A tryptophan on a loop of the target, a bacterial deazaflavin-dependent oxidoreductase of the nitroreductase family, is the landmark of this site. A 69-residue minibinder surrounds it with side chains, while acidic residues on the binder's first helix pair with basic ones on the target.

Target sequence: MQRPQWIDDHIALYRSDPEKALWWDSALGGSSGMLKTLLLTVKGRKSGKAIPTPLIFGEANGAFVVIASKGGWPTHPLWYLNLEADPSAEIQVGRDHFHVKARTAHGVERQQLWAQLAQLYPPYDDYQVRAGDREIPVVVLEPVGQ

Starting binder: MTLKEQIKKLDEIEEEYEYGDKARAKRLADEFLNSLSNDDIEELHSLFSFGPDGEFSQFKIIFVYEARQ

Predicted starting complex, target first:
Amino acid sequence: MQRPQWIDDHIALYRSDPEKALWWDSALGGSSGMLKTLLLTVKGRKSGKAIPTPLIFGEANGAFVVIASKGGWPTHPLWYLNLEADPSAEIQVGRDHFHVKARTAHGVERQQLWAQLAQLYPPYDDYQVRAGDREIPVVVLEPVGQ
Amino acid sequence: MTLKEQIKKLDEIEEEYEYGDKARAKRLADEFLNSLSNDDIEELHSLFSFGPDGEFSQFKIIFVYEARQ
Repeated sequence: MQRPQWIDDHIALYRSDPEKALWWDSALGGSSGMLKTLLLTVKGRKSGKAIPTPLIFGEANGAFVVIASKGGWPTHPLWYLNLEADPSAEIQVGRDHFHVKARTAHGVERQQLWAQLAQLYPPYDDYQVRAGDREIPVVVLEPVGQ
Repeated sequence: MTLKEQIKKLDEIEEEYEYGDKARAKRLADEFLNSLSNDDIEELHSLFSFGPDGEFSQFKIIFVYEARQ
């Protein structure tokens, strides 16, 4: 079983032309406009394998913000579960590479960051409805060594 | 098998595929999909979405689609 080709194309583009890969056409998700994406690489909590995931992101206070929406699926994405086990990860943003430490935003911080990213990509609000009882995590990726 | 149980099974198969043994994951997927009715498959399919944040949802669509062949 393989990932859809456009996802593999996006990951491959981050390797070959990262400045182009930074921008994603949100029409593919039912929205409009070009949105910034990062490539998050997380080690599997059981396997140790490093798996890259392209994600829409926002910025706040020198950190990167991502939403663990999995398109509204009722359970958390594997990358989020793996970050709960070990919050260390690597990201690529265009040509820039960062070592980051992840944390989950809560309360008012979560609410504010969610609103920020939902302005960029309104489908996040629909995903929260679809996810039912799963509160979709808002994850702050803080660069290490700053 | 309830929808909640089906979702859990899909998540386990996805983890086996991505982080485990892909051949075993394919066998588990075939067994799982053969256990589902067309109504079950349509209900699961309705939970899928697209985009970078939904990449695993598209993966599961391919799973379900291949079972119909």

All structures and binding changes here come from computation, and none has been observed experimentally. Each variant is compared with the working design, the best so far. Changed residues are the binder's, and their contact partners are the target's.

Binder Gln58, in the fourth helix, rests against target Ile7. What does Q58S do?

Prediction: Affinity is expected to stay about the same. Serine makes no steady contact, suggesting that the Ile7 contact is worth little. Gln58 stays.

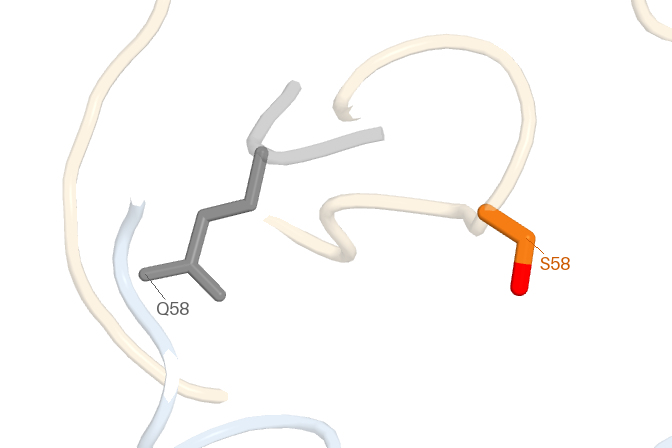
Q58S, with the old binder laid onto the new pose, the old side chain gray and the new orange; target residues, blue in other close-ups, are too distant to be drawn. The close-ups each come from a single predicted structure, whose polar contacts are dashed; the discussion ignores those that don't recur across predictions.

Pro52, in a binder loop, lies against target Trp24. How does P52L fare?

Prediction: The variant is predicted to bind more tightly. Leucine reaches Trp6, Trp24, Thr37, Pro54 and Leu55, probably covering more of this largely nonpolar patch, and the backbones of binder Leu47 and Phe48 gain hydrogen bonds to Arg130. P52L joins the working design.

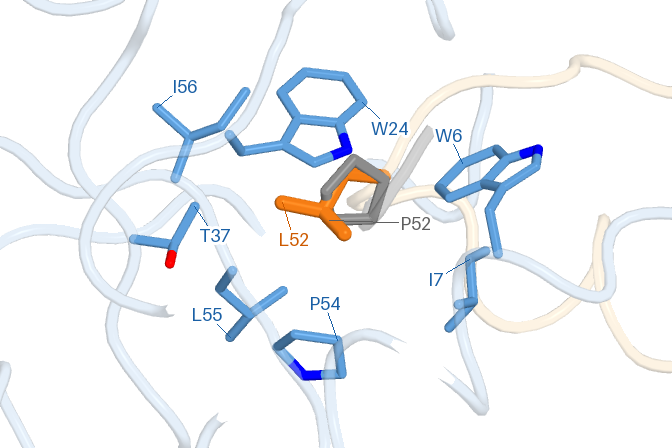
P52L among target Trp6, Trp24, Thr37, Pro54 and Leu55.

Leu47, in the third helix, contacts Trp73 and bonds to Arg130 through its backbone. What follows from L47V?

Prediction: The calculation disfavors it. Valine only grazes Trp73, and the backbone bonds to Arg130 disappear. It is probably too short, and new contacts from binder Glu55 and Phe56 do not compensate.

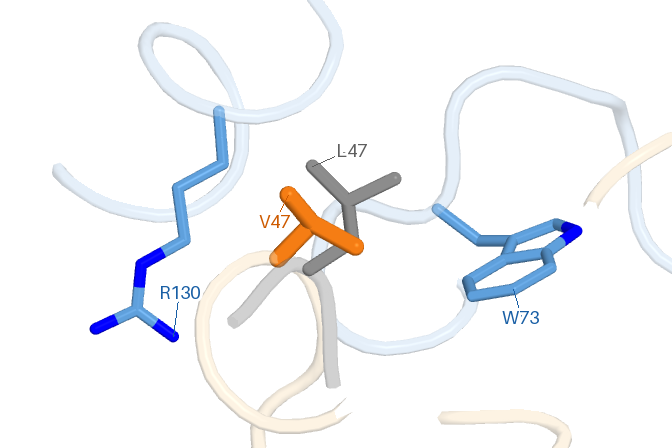
L47V with target Trp73 and Arg130.

Asp11, in the first helix, forms a salt bridge with Lys70 and hydrogen bonds with Trp73 and Thr75. What happens with D11N?

Prediction: This change is expected to reduce affinity sharply. No reliable complex emerges. Asparagine is similar in size but neutral, which points to the charge as important.

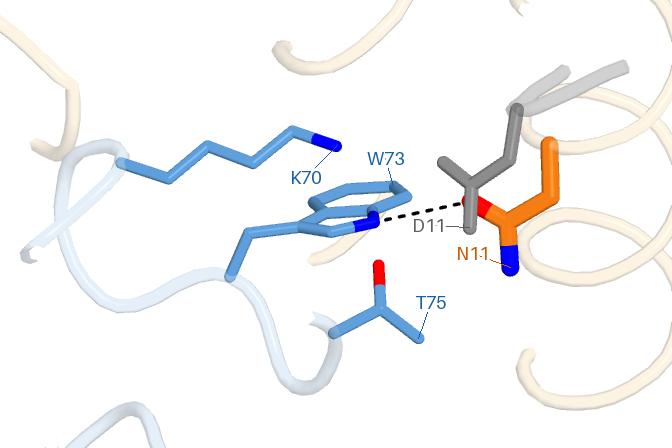
D11N with target Lys70, Trp73 and Thr75.

What if D11Y replaces that same link to Lys70, Trp73 and Thr75 with an aromatic ring?

Prediction: Binding is predicted to weaken greatly, and the binder's placement is again uncertain. Both replacements remove the negative charge, the likely common cause. Asp11 stays.

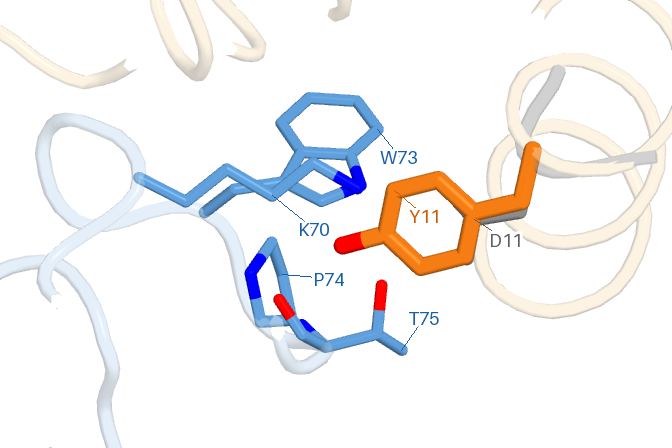
D11Y laid onto the earlier pose, with target Lys70, Trp73, Pro74 and Thr75.

Loop residue Phe50 leans on target Met1. How does F50Q compare?

Prediction: The variant is predicted to bind more weakly. Polar glutamine may substitute poorly for a nonpolar ring, though the modelled complex is too uncertain to confirm this.

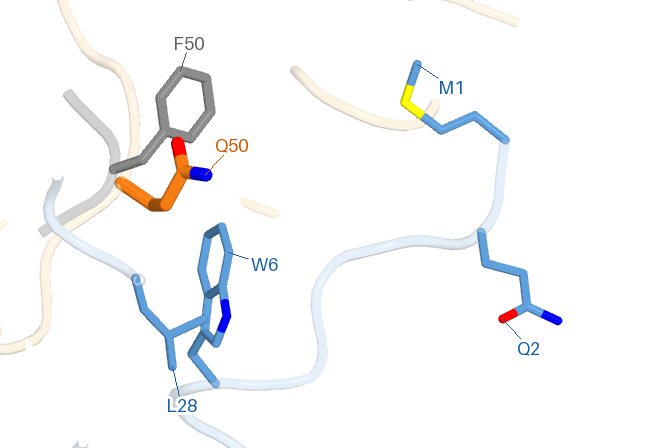
F50Q with target Met1, Gln2, Trp6 and Leu28.

Glu14, in the first helix, pairs with the charge of Lys70 and touches Leu78. What is the effect of E14I?

Prediction: It is strongly disfavored by the calculation, which finds no dependable binding arrangement. The lost salt bridge, the bulky branched replacement, or both may be responsible.

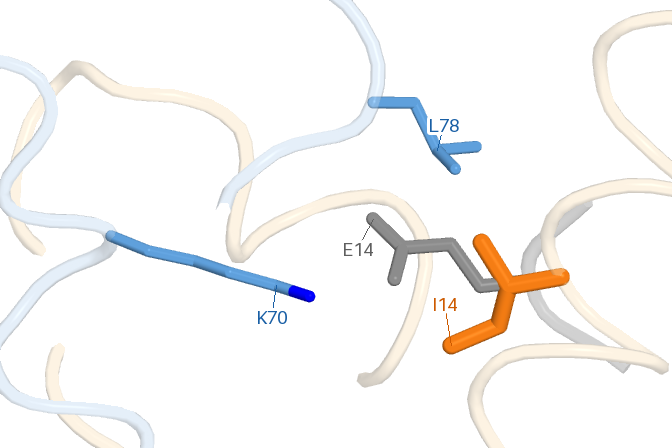
E14I with target Lys70 and Leu78.

Loop residue Gly54 just brushes Lys70 and Gly71. What comes of adding a side chain with G54L?

Prediction: The change is expected to enhance affinity greatly. Leucine itself only skims Ile7, Lys70 and Gly71, but the binder shifts. Its Glu15 gains a salt bridge to Lys46 and its Tyr19 engages Arg45 and Lys46, while its Glu14 loses Lys70 and its Leu47 and Phe48 lose Arg130. Replacing flexible glycine may act indirectly, by reshaping the loop. G54L is carried forward.

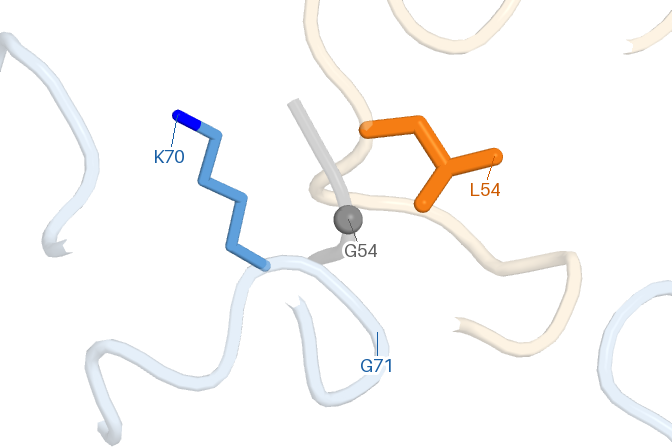
G54L with target Lys70 and Gly71.

Tyr19, in the first helix, now contacts Gly44, Lys46, Ser47, Ile51 and Leu78 and hydrogen-bonds to Arg45 and Asn82. What does Y19E do?

Prediction: The calculation has no clear preference. Glutamate bonds to the backbone of Arg45, Lys46 and Ser47 and to the Ser47 side chain, perhaps balancing the lost ring contacts. The working design is unchanged.

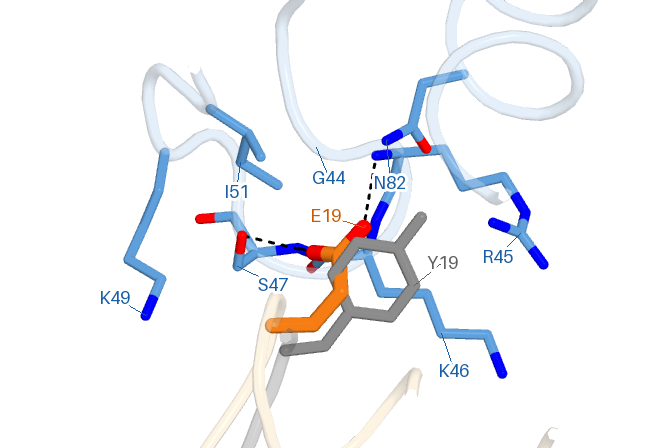
Y19E with target Gly44, Arg45, Lys46, Ser47, Ile51 and Asn82.

Ala23, in the second helix, has no steady target partner. Does A23E matter?

Prediction: Modelled affinity hardly moves. Glutamate also finds no partner, which probably explains the result despite new hydrogen bonds elsewhere. Ala23 stays.

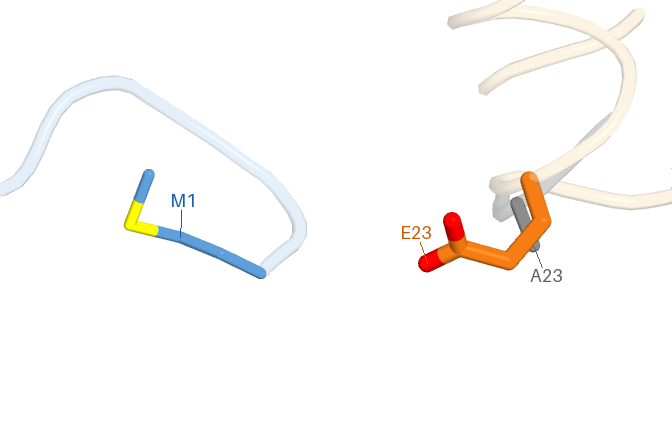
A23E with target Met1.

Lys26, in the same helix, lies against Gln2. How does K26L fare?

Prediction: The variant is predicted to bind far more weakly. Leucine makes no lasting contact, and binder Phe48 leaves Gly71. These small losses do not readily explain so large a drop.

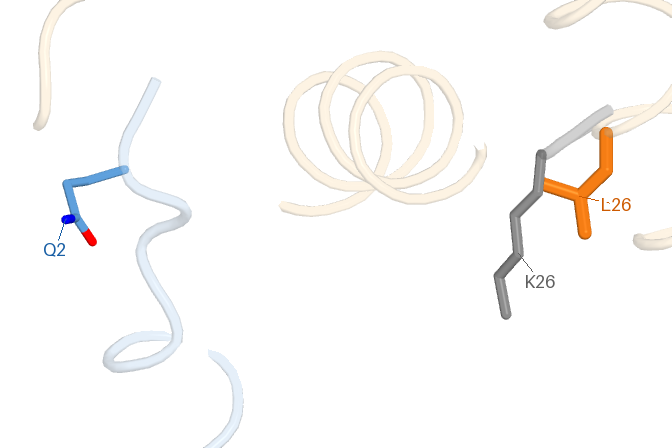
K26L with target Gln2.

Leu52 contacts Trp6, Trp24, Pro54 and Leu55, while binder Phe59, in the fourth helix, covers Pro4 and Ile7. What do L52P and F59A do together?

Prediction: Affinity is expected to hold roughly level. Proline meets Trp24, Pro54 and Ile56, and alanine scarcely reaches Pro4. Binder Asp53 loses hydrogen bonds while binder Leu47 gains a backbone bond to Trp73, so gains and losses may cancel. Neither change is kept.

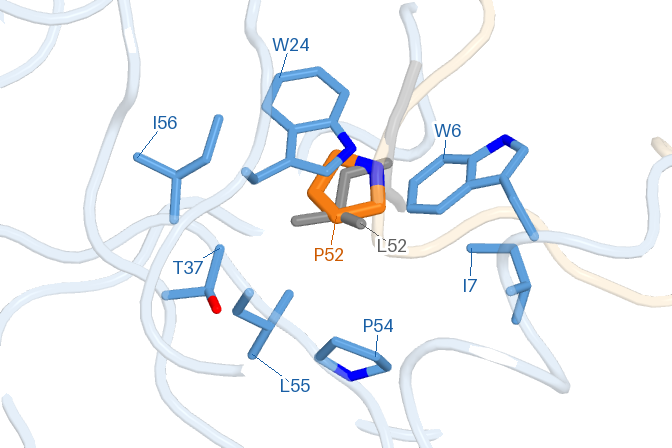
L52P with target Trp6, Trp24, Pro54, Leu55 and Ile56.

The binder's own Ile7, in the first helix, sits against Trp73 and Pro74. What about I7P?

Prediction: It is predicted to weaken binding. Proline keeps both partners, so the cost may come from straining the helix, although binder Asp53 also loses its bond to Gly71.

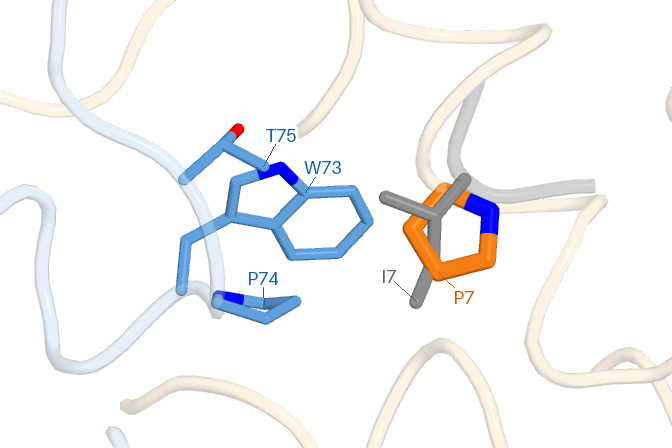
I7P with target Trp73, Pro74 and Thr75.

Gln58 now touches Lys70 and Trp73 and hydrogen-bonds to the Lys70 backbone. What follows from Q58K?

Prediction: A large reduction in affinity is expected. Lysine retains only the Trp73 contact, and several contacts elsewhere lapse. Since serine was tolerated in the starting design, positive charge near Lys70 is a plausible cause, alongside the lost bond.

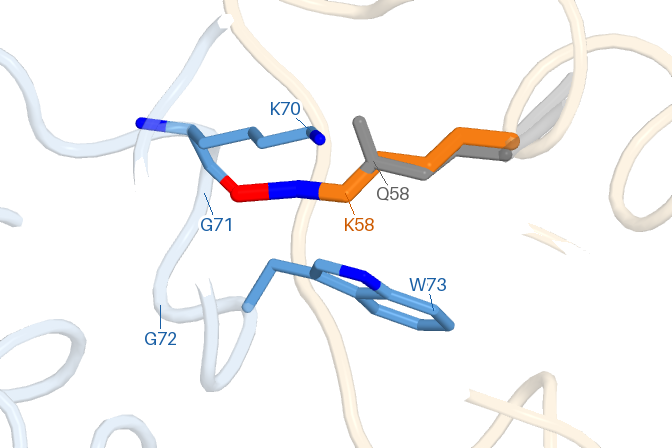
Q58K with target Lys70, Gly71, Gly72 and Trp73.

Leu52 still nestles among Trp6, Trp24, Pro54 and Leu55. How does L52M compare?

Prediction: The calculation strongly disfavors it. Methionine makes only glancing contact with Trp6, Leu28, Gly29 and Tyr121. Its longer, flexible chain apparently fails to settle on Trp24 as leucine and proline do.

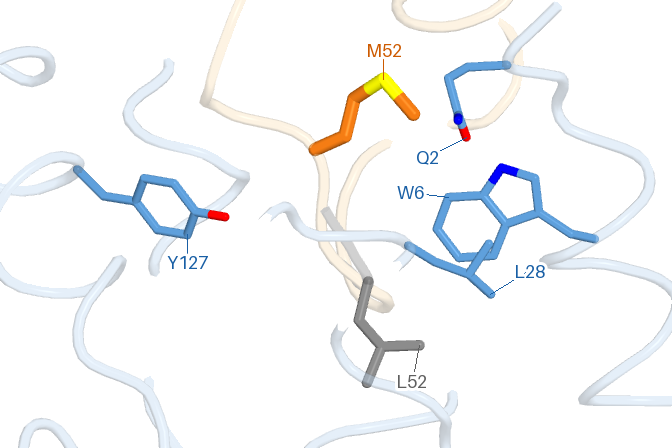
L52M, the old binder laid onto the new pose, with target Gln2, Trp6, Leu28 and Tyr127.

Glu14 now touches only Leu78, while binder Tyr19 spans the Lys46 loop, Ile51, Leu78 and Asn82. What happens when E14S accompanies Y19E?

Prediction: The pair is predicted to strengthen binding. Ser14 hardly reaches Leu78. Glu19 bonds to the backbone of Arg45, Lys46 and Ser47, to the Ser47 side chain and, through its own backbone, to Lys49. Y19E alone made little difference, so the gain seems to need Ser14, by itself or in combination. Unlike the earlier isoleucine, serine is small and polar, and it replaces a glutamate already parted from Lys70. Both changes enter the working design.

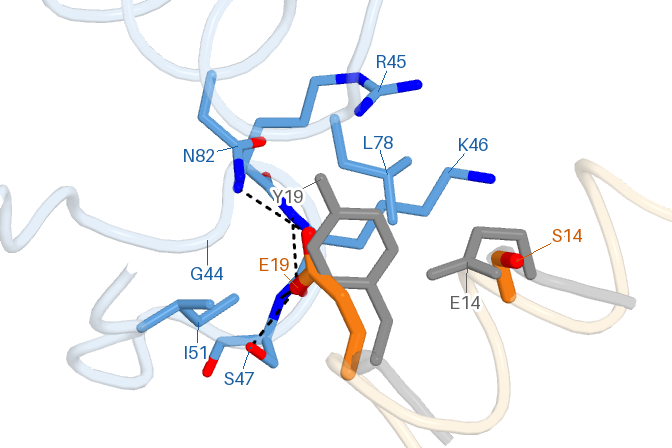
E14S and Y19E with target Arg45, Lys46, Ser47, Ile51 and Leu78.

Lys60, in the fourth helix, lightly brushes Met1. What does K60R do?

Prediction: Binding is predicted to be much the same. Arginine keeps the charge and has no steady partner, suggesting a peripheral position. Lys60 stays.

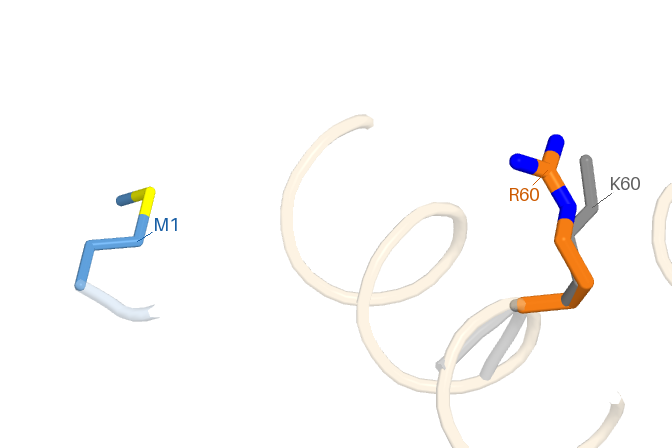
K60R with target Met1.

Ala23 remains without a partner, and binder loop residue Gly51 grazes Trp24 and Tyr121. How do A23E and G51D fare together?

Prediction: The calculation rates the variant about even. Glu23 makes no steady contact, while Asp51 bonds to Ser69 and the backbone of Lys70 and Gly71. Binder Asp53 loses Ser69, so one aspartate may simply displace another. Neither change is adopted.

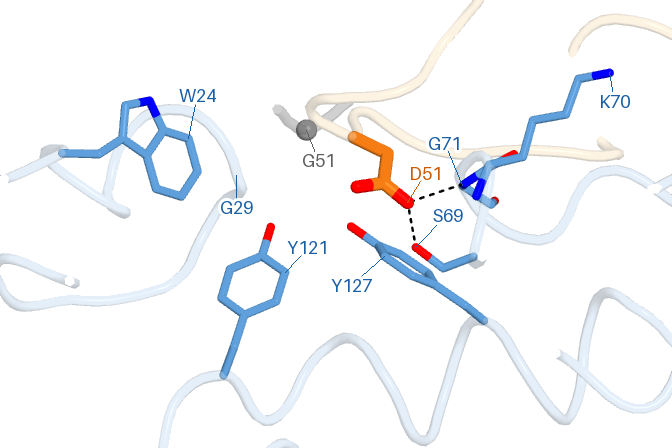
G51D with target Trp24, Ser69, Lys70, Gly71, Tyr121 and Tyr127.

Leu52 now rests on Trp24, Thr37, Pro54 and Leu55. What does L52P do alone?

Prediction: Little change in affinity is expected. Proline keeps Trp24 and picks up Ile56. Leucine's earlier advantage seems to depend on the surrounding design and its pose. Leu52 stays.

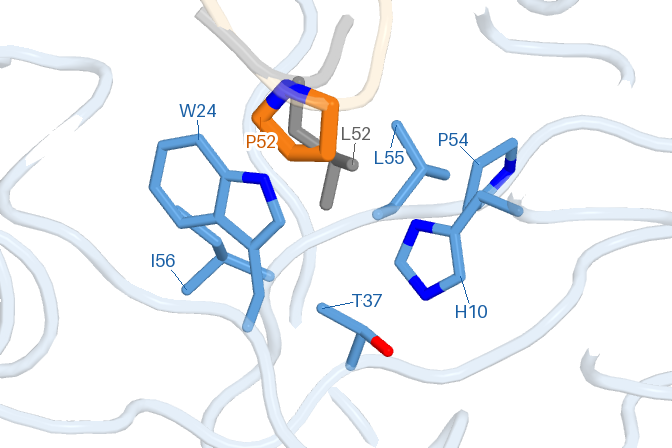
L52P with target Trp24, Thr37, Pro54, Leu55 and Ile56.

The best design overall carries E14S, Y19E, P52L and G54L. It is predicted to bind far more tightly than the start, with a confidently modelled interface.

Final binder: MTLKEQIKKLDEISEEYEEGDKARAKRLADEFLNSLSNDDIEELHSLFSFGLDLEFSQFKIIFVYEARQ

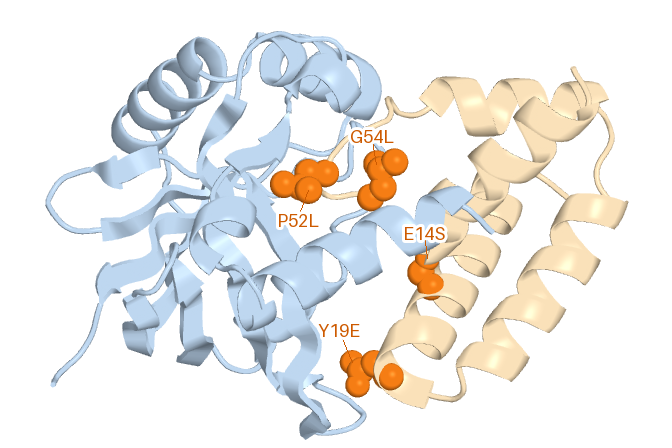
The final complex, target pale blue and binder pale orange, with side chains that differ from the start as orange spheres.

The predictions favor a binder that surrounds target Trp73 with nonpolar side chains, here Ile7, Leu10, Leu47, Phe48 and Ile61. They also favor acidic residues along the first helix: Asp11 for target Lys70, Glu15 for target Arg45 and Lys46, and, when paired with a small Ser14, Glu19 for the backbone of the Lys46 loop. In the binder's loop, they prefer aromatic Phe50, leucine over glycine at 54, and leucine at 52 against target Trp24, with proline comparable in later designs. Binder Asp53 and Gln58 supply hydrogen bonds to the Lys70 backbone.

The calculations argue against removing the charge at binder position 11, shortening Leu47, or placing proline at 7, isoleucine at 14, glutamine at 50, methionine at 52 or lysine at 58. They also favor keeping Lys26 over leucine, for reasons its contacts leave unclear.